The target is a DUF3630 domain-containing protein from Photobacterium kishitanii.

Target sequence: MYNKTVTCAIKGDIHHKLIFTINPTGYLIVEIKHKNYKANFNDLFFFNHEKTTDLVCIEDGKVKHLCWNLLMYKNDATKLNVAIDNAIDEYEVIMRDL

Starting antibody Fv, with heavy (H:) and light (L:) chains numbered sequentially and prefixed to distinguish their residues from the target's: VH: EVQLQQSGTVLARPGASVKMSCKASGYTFTDDFIHWVKQRPGQGLEWIGTIDPENGVTSYNQKFKGKAKLTAVTSASTAYMEVSSLTNEDSAVYYCTRGSPIITDGFDYWGQGTSVTVSS VL: DVLMTQTPLSLPVSLGDQASISCRSSQSFLNDNGSLLLEWYLQKPGQSPKLLIYKGSNRASGVPDRFSGSGSGTDFTLKISRVEAEDLGVYYCFQLTPTYTFGGGTKLEIK

Predicted starting complex, target first:
């Protein structure tokens, strides 16, 4: 399994980082204050404002529900989105050549 | 126990600027965003913008960009909003409110509001 | 560009009545997920707004169970099963993400 880690600016005064672990098979994990939040890529939605982004996880099962909503910096959300796209592309190349 | 204490009523002349404050207590000031909301008399609420108190990063509603300026002083646990080039349309009550980075619970704590009246 | 339209603008009631307040979004987000991002606030006379409902139907801490939120897509409803004096004021719907847009308000007042 080939994971990527994206480190974003830490929110708050404790100097912890937002850590995104990207699994290219279809999901990411975000760690915030010792809690892990998981989202499939298809359940993620990016809503941009001037300098912030709402990153929203909505699971579409029997009933749609909001898993979590994260307000983050737009620059970090852009880096995360690019990292997700790159991870998917790299994984598709590897799997095509097997 | 969480409190947002706002500065008092302001009477101002057209063309001036006003700077109002929002002092936070009962939580770690840099953990959460501060949002600002405008309410004109007899009218609804409008979101102005957001500031991250840790580093001063701001994100504005386009309608208020250039009109409002958000700042914060972490050592004083205080956020500020300055409204410039005042006109009668800026006469309003201005609220600060707290927003967690994980905002599943909405704006949970509000200041009491600062009333601004612009008169000639 | 999203408008949140509340009806009625004023809702006179007698104490103990059921009240129903509507909110309509001009645009649906995430198809039928609009209610997941909808909130309701009450502003009592002379006070700041207070969160009542988040995620469309979840009551905030300390909010009595006579308040209920429902709806999906573009149409949302707040119901008060038995109006009490402390319920009087202006109710606002609010679409948090992605628009940060308030509705125009509905004044709940004694008939």
């Amino acid at each position: 399994m080939y994971n990527k880690t994206v480190t974003c600016a830490i929110k708050g005064d404790i100097h912890h980082k937002l850590i995104f672990t990207i699994n290219p098979t279809g999901y990411l994990i975000v760690e915030i204050k010792h809690k892990n939040y998981k989202a499939n890529f298809n359940d993620l939605f990016f809503f941009n404002h001037e300098k912030t982004t709402d990153l929203v996880c909505i699971e579409d099962g029997k009933v749609k529900h909001l898993c979590w909503n994260l307000l983050m910096y737009k620059n970090d959300a852009t880096k995360l989105n690019v990292a997700i796209d790159n991870a998917i592309d790299e994984y598709e190349v590897i799997m095509r050549d097997l | 126990e969480v409190q947002l204490q706002q500065s008092g009523t302001v009477l101002a002349r057209p063309g001036a600027s006003v700077k109002m404050s929002c002092k936070a207590s009962g939580y770690t000031f840099t953990d959460d965003f501060i949002h600002w909301v405008k309410q004109r008399p007899g009218q609804g609420l409008e979101w102005i913008g957001t500031i991250d108190p840790e580093n001063g990063v701001t994100s504005y509603n386009q309608k208020f960009k250039g009109k409002a300026k958000l700042t914060a002083v972490t050592s004083a646990s205080t956020a500020y909003m300055e409204v410039s080039s005042l006109t009668n349309e800026d006469s309003a009550v201005y609220y600060c409110t707290r927003g967690s980075p994980i905002i599943t619970d909405g704006f949970d704590y509000w200041g009491q509001g600062t009333s601004v009246t612009v008169s000639s | 560009d999203v408008l949140m339209t509340q009806t009625p603008l004023s809702l006179p009631v007698s104490l103990g009545d059921q009240a129903s307040i509507s909110c309509r979004s001009s645009q649906s987000f995430l198809n039928d997920n609009g209610s997941l991002l909808l909130e309701w606030y009450l502003q009592k006379p002379g006070q700041s707004p207070k969160l009542l409902i988040y995620k469309g139907s979840n009551r905030a801490s300390g909010v009595p169970d006579r308040f209920s939120g429902s709806g999906s897509g573009t149409d949302f409803t707040l119901k008060i099963s038995r109006v009490e004096a402390e319920d009087l004021g202006v109710y606002y719907c609010f679409q948090l993400t992605p628009t940060y847009t308030f509705g125009g308000g509905t004044k709940l007042e004694i008939k």

Every structure and binding verdict here comes from computation, and none from experiment.

## Mutant 1

Q: What happens when the starting design, the first parent, takes H:D52H and H:E54Y in CDR-H2 and L:Y100H in CDR-L3?

A: The mutant scores far below the parent and finds no reliable binding position. In the parent, H:Asp52 forms a salt bridge with Lys11 and a hydrogen bond with Tyr73, while L:Tyr100 rests on His49 and hydrogen-bonds to Asp54. H:Glu54 only grazes the target. Histidine lacks aspartate's negative charge and tyrosine's reach, so either replacement could be costly.

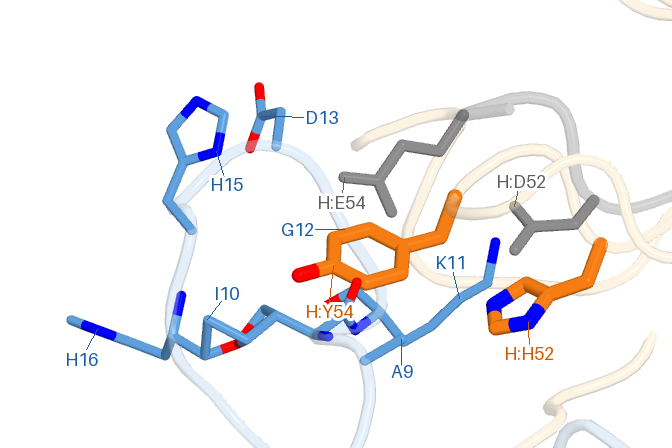
H:E54Y and H:D52H are overlaid on the parent's pose near Lys11 and Asp13, with old side chains gray, new ones orange and target residues blue. Throughout, dashed lines are the polar contacts of just the one model drawn; the text follows the consensus of the predictions, so the two can differ.

## Mutant 2

Q: How do H:D31S and H:F33V in CDR-H1 fare alongside H:D52E?

A: They are predicted to impair binding severely, leaving no credible pose. Serine removes the charge that H:Asp31 holds near the similarly negative Asp13. However, valine gives up the ring that H:Phe33 lays against Lys11 and Leu71, and glutamate may put the charge at H:52 too far out.

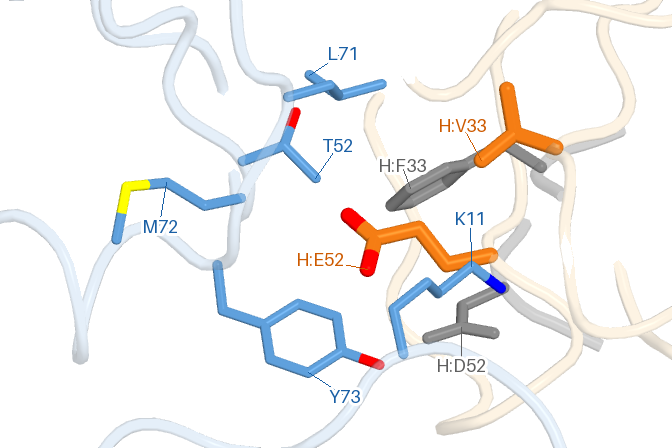
H:D52E and H:F33V are overlaid on the parent's pose beside Lys11, Leu71 and Tyr73.

## Mutant 3

Q: What comes of H:D32Q in CDR-H1 with L:K55W in CDR-L2?

A: The mutant scores about level with the parent, which stays. H:32 just brushes Lys11 either way. L:Lys55 lies against Leu66, and tryptophan extends that contact across Cys67, Trp68 and Asn69. Elsewhere H:Ser59 loses hold of Thr52, which may offset the added surface.

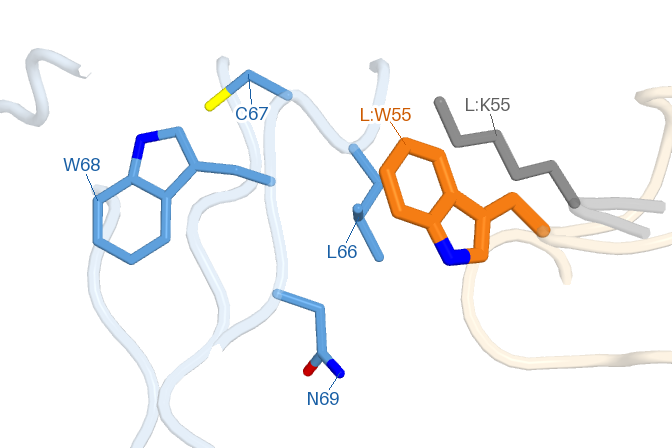
L:K55W is shown with Leu66, Cys67, Trp68 and Asn69.

## Mutant 4

Q: And H:I102L and H:I103N in CDR-H3, with L:T97I in CDR-L3?

A: The modelled interface improves, and this mutant becomes the parent. H:Leu102 keeps isoleucine's contacts with Ile32 and Tyr37 and adds Leu70. H:Asn103 retains the main-chain hydrogen bond to Asn69, adds a bond to that residue's backbone and meets Trp68. L:Ile97 stays on Phe47 but leaves Asp54. A polar amide beside exposed backbone and a hydrocarbon beside a ring both make chemical sense, though their shares cannot be separated.

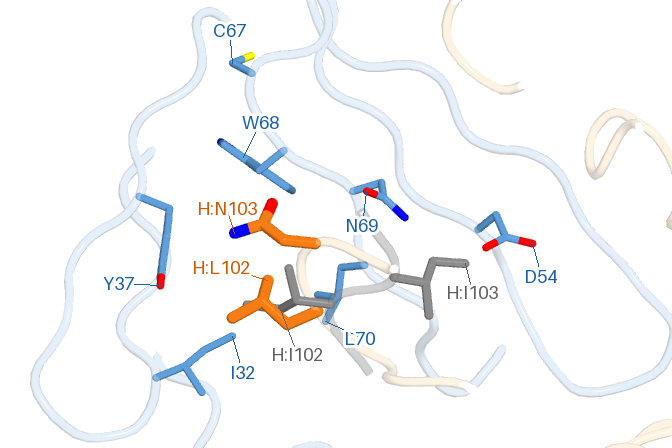
H:I102L and H:I103N are shown among Ile32, Tyr37, Trp68, Asn69 and Leu70.

## Mutant 5

Q: What if H:F33V is joined by L:F29A and L:N33P in CDR-L1?

A: The mutant underperforms badly in silico, and the antibody shifts. H:Phe33 now sits against Ile14 and Leu71 in the parent, whereas valine makes no lasting contact. L:29 makes none in either form. L:Pro33 trades asparagine's contact with Lys64 for Phe45, Phe47 and Ile58, while CDR-H2 loses its hydrogen bonds to Tyr73. The new hydrophobic contacts apparently cannot compensate.

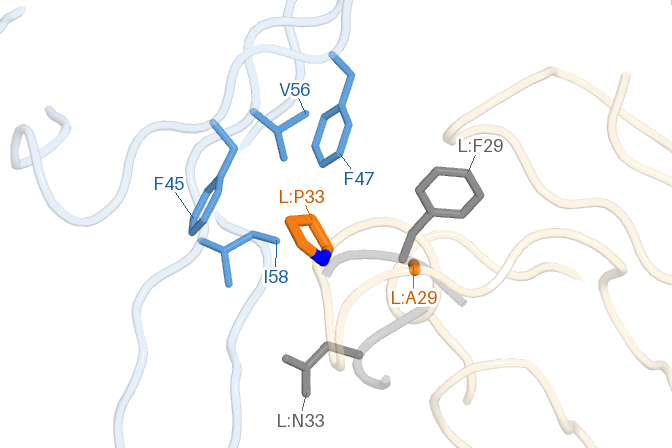
L:N33P and L:F29A are shown with Phe45, Phe47 and Ile58, the parent overlaid on the new pose.

## Mutant 6

Q: Where do H:D52V, H:L102W and the CDR-L3 mutation L:L96S lead?

A: To a score far below the parent's, with no dependable pose. Valine cannot reproduce the hydrogen bond from H:Asp52 to Tyr73, and tryptophan may crowd the space H:Leu102 occupies among Ile32, Tyr37 and Leu70. L:Leu96 only skims His49 and Asp54, making it a less obvious suspect.

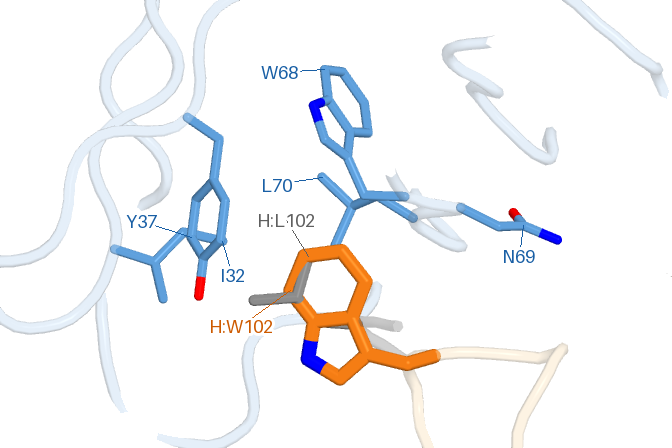
H:L102W is shown with Ile32, Tyr37 and Leu70.

## Mutant 7

Q: How does H:D52E do with L:L30E in CDR-L1 and L:T99S in CDR-L3?

A: The modelled interface deteriorates sharply, and no convincing pose emerges. L:Leu30 nestles against Phe45, Phe47 and Ile58, a greasy patch ill suited to glutamate's charge. Lengthening H:Asp52 may also disturb its bond to Tyr73. L:Thr99 has only a glancing contact with His49 to lose.

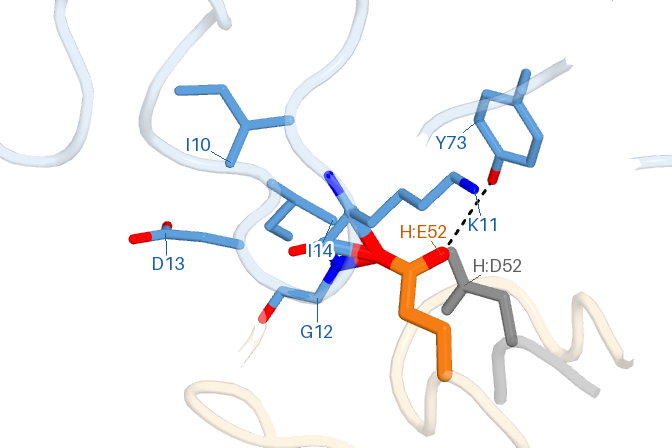
H:D52E is shown near Lys11 and Tyr73.

## Mutant 8

Q: What do two tyrosines in CDR-H1, H:D31Y and H:F33Y, do?

A: They are predicted to impair binding, and the antibody docks differently. H:31 exchanges a salt bridge with the target's Lys33 for contact with His34. H:33 moves from Ile14 and Leu71 onto Lys33. The lost charge pair could be responsible, as could a hydroxyl brought to a hydrophobic surface.

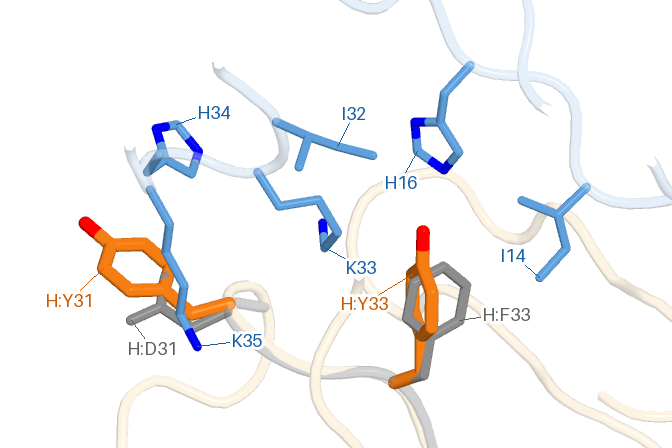
H:F33Y and H:D31Y are shown with Ile14, Lys33 and His34, the parent overlaid on the new pose.

## Mutant 9

Q: What is the effect of H:P101I and H:T104S, both in CDR-H3?

A: The mutant outperforms the parent in silico and replaces it. H:Ile101 preserves proline's main-chain hydrogen bond with Leu71 and adds packing against His16 and Leu70. H:Ser104 rests on Asn69 without threonine's hydrogen bonds to it. Between them, H:Asn103 gains a bond to Asp54 and contact with Leu71, while H:Leu102 eases off Leu70. The loop seems to settle more favorably, though neither mutation is tested alone.

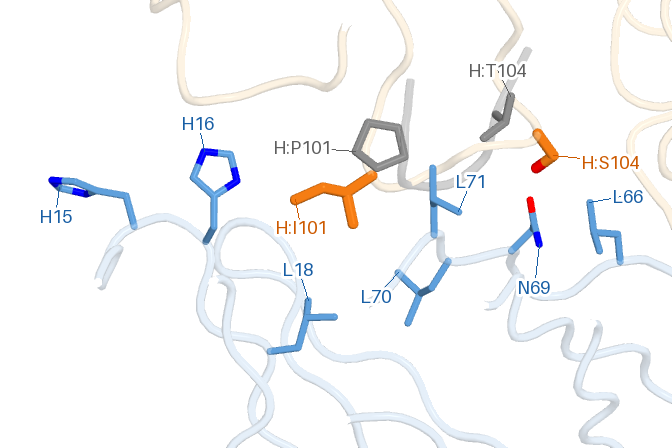
H:P101I and H:T104S are shown with His16, Asn69, Leu70 and Leu71.

## Mutant 10

Q: What follows from H:T50Q in CDR-H2, H:L102Q, and L:L37D in CDR-L1?

A: The mutant scores far below the parent. L:Leu37 packs against Val56, Leu66 and Asn69, but aspartate hardly reaches Leu66, probably being too polar for this surface. H:Gln102 leans on Tyr37, where leucine makes light contacts, and H:Gln50 brushes Leu71, where threonine makes none. H:Ser59 also loses its bonds to the backbone of Lys51 and Thr52.

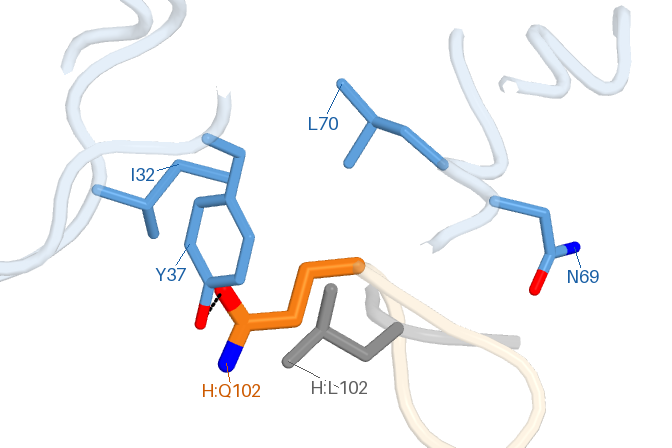
H:L102Q is shown with Ile32, Tyr37, Asn69 and Leu70.

## Mutant 11

Q: How does a pair of serines, H:N103S and L:L96S, compare?

A: It underperforms in silico. H:Ser103 still hydrogen-bonds to Asp54 and Asn69 but lacks asparagine's packing on Leu71. L:96 remains at the fringe of the contact, while L:Tyr100 loses its bond to Asp54. Smaller side chains may support this polar cluster less well.

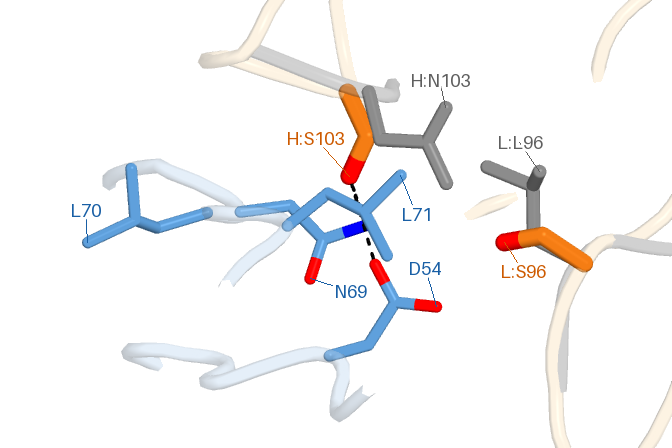
H:N103S and L:L96S are shown with Asp54, Asn69 and Leu71.

## Mutant 12

Q: What about H:D52L, L:L30F and L:Y100V together?

A: Binding is predicted to suffer greatly, with no trustworthy pose. Leucine and valine cannot supply the hydrogen bonds that H:Asp52 makes to Tyr73 and L:Tyr100 makes to Asp54. Phenylalanine at least keeps L:30 hydrophobic for the patch of Phe45, Phe47 and Ile58.

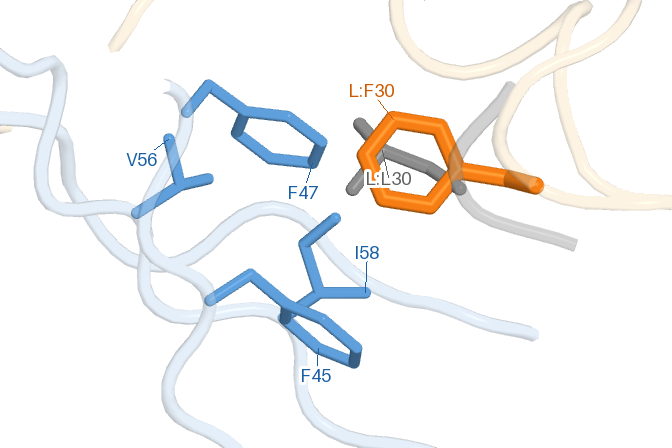
L:L30F is shown with Phe45, Phe47, Val56 and Ile58.

## Mutant 13

Q: What results from reversing a charge with H:E54K and removing one with L:K55V?

A: The modelled interface is about as good as before, and the parent is retained. H:Glu54 has no stable contact, whereas lysine reaches Asp13 and His15, though without a salt bridge. Valine at L:55 touches Leu66 as lysine does. Both positions appear tolerant.

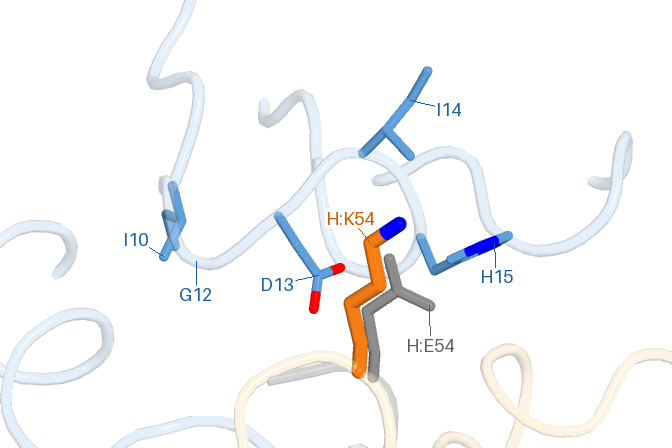
H:E54K is shown with Asp13 and His15.

## Mutant 14

Q: How does the antibody respond to H:D52N, H:L102W and L:N33W?

A: Its modelled interface deteriorates steeply, and the pose moves. H:Trp102 turns leucine's faint contacts into packing on Val30, Ile32, Tyr37, Trp68 and Leu70, and L:Trp33 adds Phe47 and Ile58 to Lys64. Yet H:Asn52 loses Tyr73, and H:Asn103 loses its bond to Asp54. The large rings may win surface at the expense of these polar contacts, or the charge at H:52 may be missed.

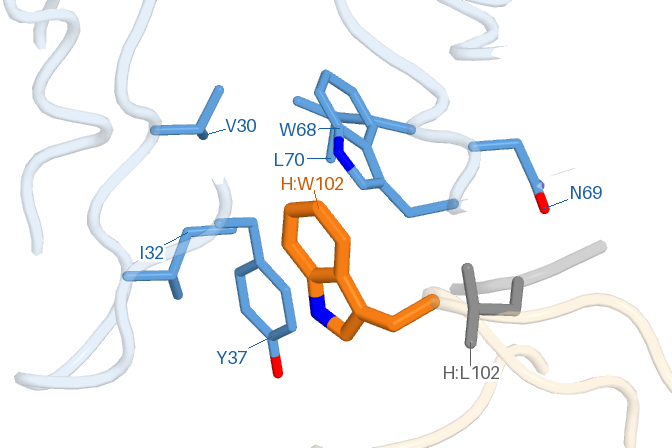
H:L102W is shown with Val30, Ile32, Tyr37, Trp68 and Leu70, the parent overlaid on the new pose.

## Mutant 15

Q: What happens with H:S104F and L:Y100H?

A: The mutant falls far below the parent, with an altered pose. L:His100 only grazes His49 and Asp54 and lacks tyrosine's hydrogen bond, plausibly because it is shorter. H:Phe104 swaps serine's packing on Asn69 for a main-chain bond. Farther away, H:Ser59 releases Lys51.

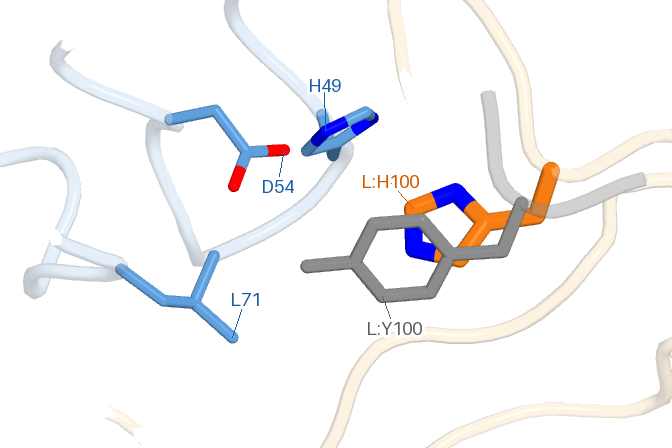
L:Y100H is shown with His49, Asp54 and Leu71.

## Mutant 16

Q: How does H:V57E in CDR-H2 fare with L:Y100L?

A: It underperforms heavily in silico, and no pose is reliable. H:Val57 offers Tyr73 a small nonpolar surface, which glutamate replaces with a charge. Leucine at L:100 has neither the ring that meets His49 nor a hydroxyl for Asp54. Either loss could matter.

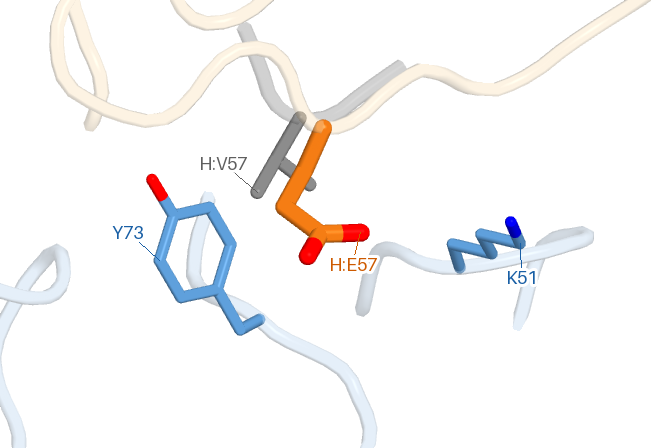
H:V57E is overlaid on the parent's pose beside Lys51 and Tyr73.

## Mutant 17

Q: And H:N55G in CDR-H2 with L:L30F?

A: Predicted binding is essentially unchanged, so the parent stands. Glycine gives up the packing and hydrogen bond that H:Asn55 makes with Tyr73, and L:Phe30 holds only Phe47, losing Phe45 and Ile58. The contacts do not explain why this costs so little. The tolerance of L:L30F here suggests that mutant 12 suffers from its other mutations.

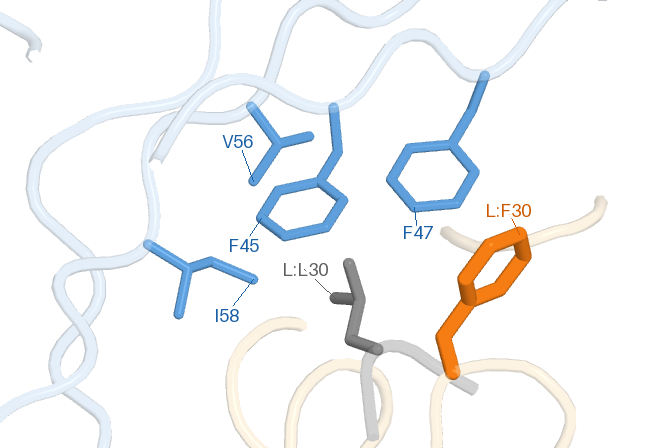
L:L30F is shown beside Phe45, Phe47 and Ile58.

## Mutant 18

Q: What do H:D31A, L:L37M and L:Y100N produce?

A: A mutant predicted to impair binding greatly, in a displaced pose. L:Asn100 loses tyrosine's hold on His49 and Asp54, and L:Met37 keeps Leu66 but drops Val56 and Asn69. H:31 is marginal before and after. H:Phe33 leaves Leu71 and H:Asp52 leaves Tyr73, suggesting that the two chains' contacts depend on each other.

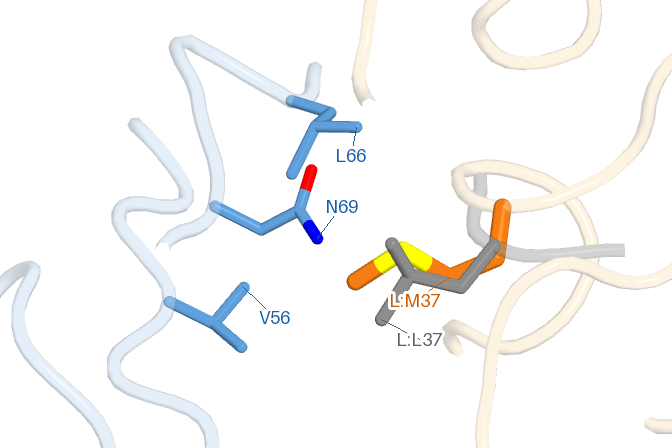
L:L37M is shown with Val56, Leu66 and Asn69.

## What the target wants

The best design is mutant 9, carrying H:P101I, H:I102L, H:I103N, H:T104S and L:T97I. It scores far above the start, and its predicted interface is moderately confident.

Final sequence: VH: EVQLQQSGTVLARPGASVKMSCKASGYTFTDDFIHWVKQRPGQGLEWIGTIDPENGVTSYNQKFKGKAKLTAVTSASTAYMEVSSLTNEDSAVYYCTRGSILNSDGFDYWGQGTSVTVSS VL: DVLMTQTPLSLPVSLGDQASISCRSSQSFLNDNGSLLLEWYLQKPGQSPKLLIYKGSNRASGVPDRFSGSGSGTDFTLKISRVEAEDLGVYYCFQLIPTYTFGGGTKLEIK

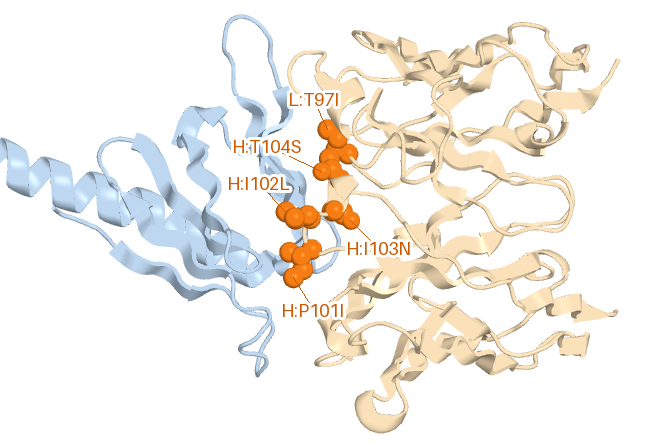
The final complex is shown with the target pale blue, the antibody pale orange and the mutated side chains as orange spheres.

The predictions favor a CDR-H3 whose main chain pairs with the target's strand at Asn69 and Leu71. That goes with a hydrophobic H:101 against His16 and Leu70, a medium aliphatic H:102, asparagine at H:103 reaching Asp54, and a small H:104.

They also favor keeping H:Asp52 on Tyr73 and L:Tyr100 on His49 and Asp54. Every mutant that changes either scores far lower, although always with other mutations present. H:Ser59 bonds to Lys51 and Thr52, and the framework residues H:Tyr60 and H:Lys65 hold Glu50.

Nonpolar side chains suit the remaining surface: H:Phe33 on Leu71, H:Val57 on Tyr73, L:30 and L:Ile97 on Phe47, and L:Leu36 and L:Leu37 on Leu66. H:32, H:54, H:55 and L:55 tolerate the changes tried in otherwise neutral mutants.

The predictions argue against putting acids on the hydrophobic patches, shrinking H:Phe33, or adding bulk at the expense of the hydrogen bonds to Tyr73 and Asp54.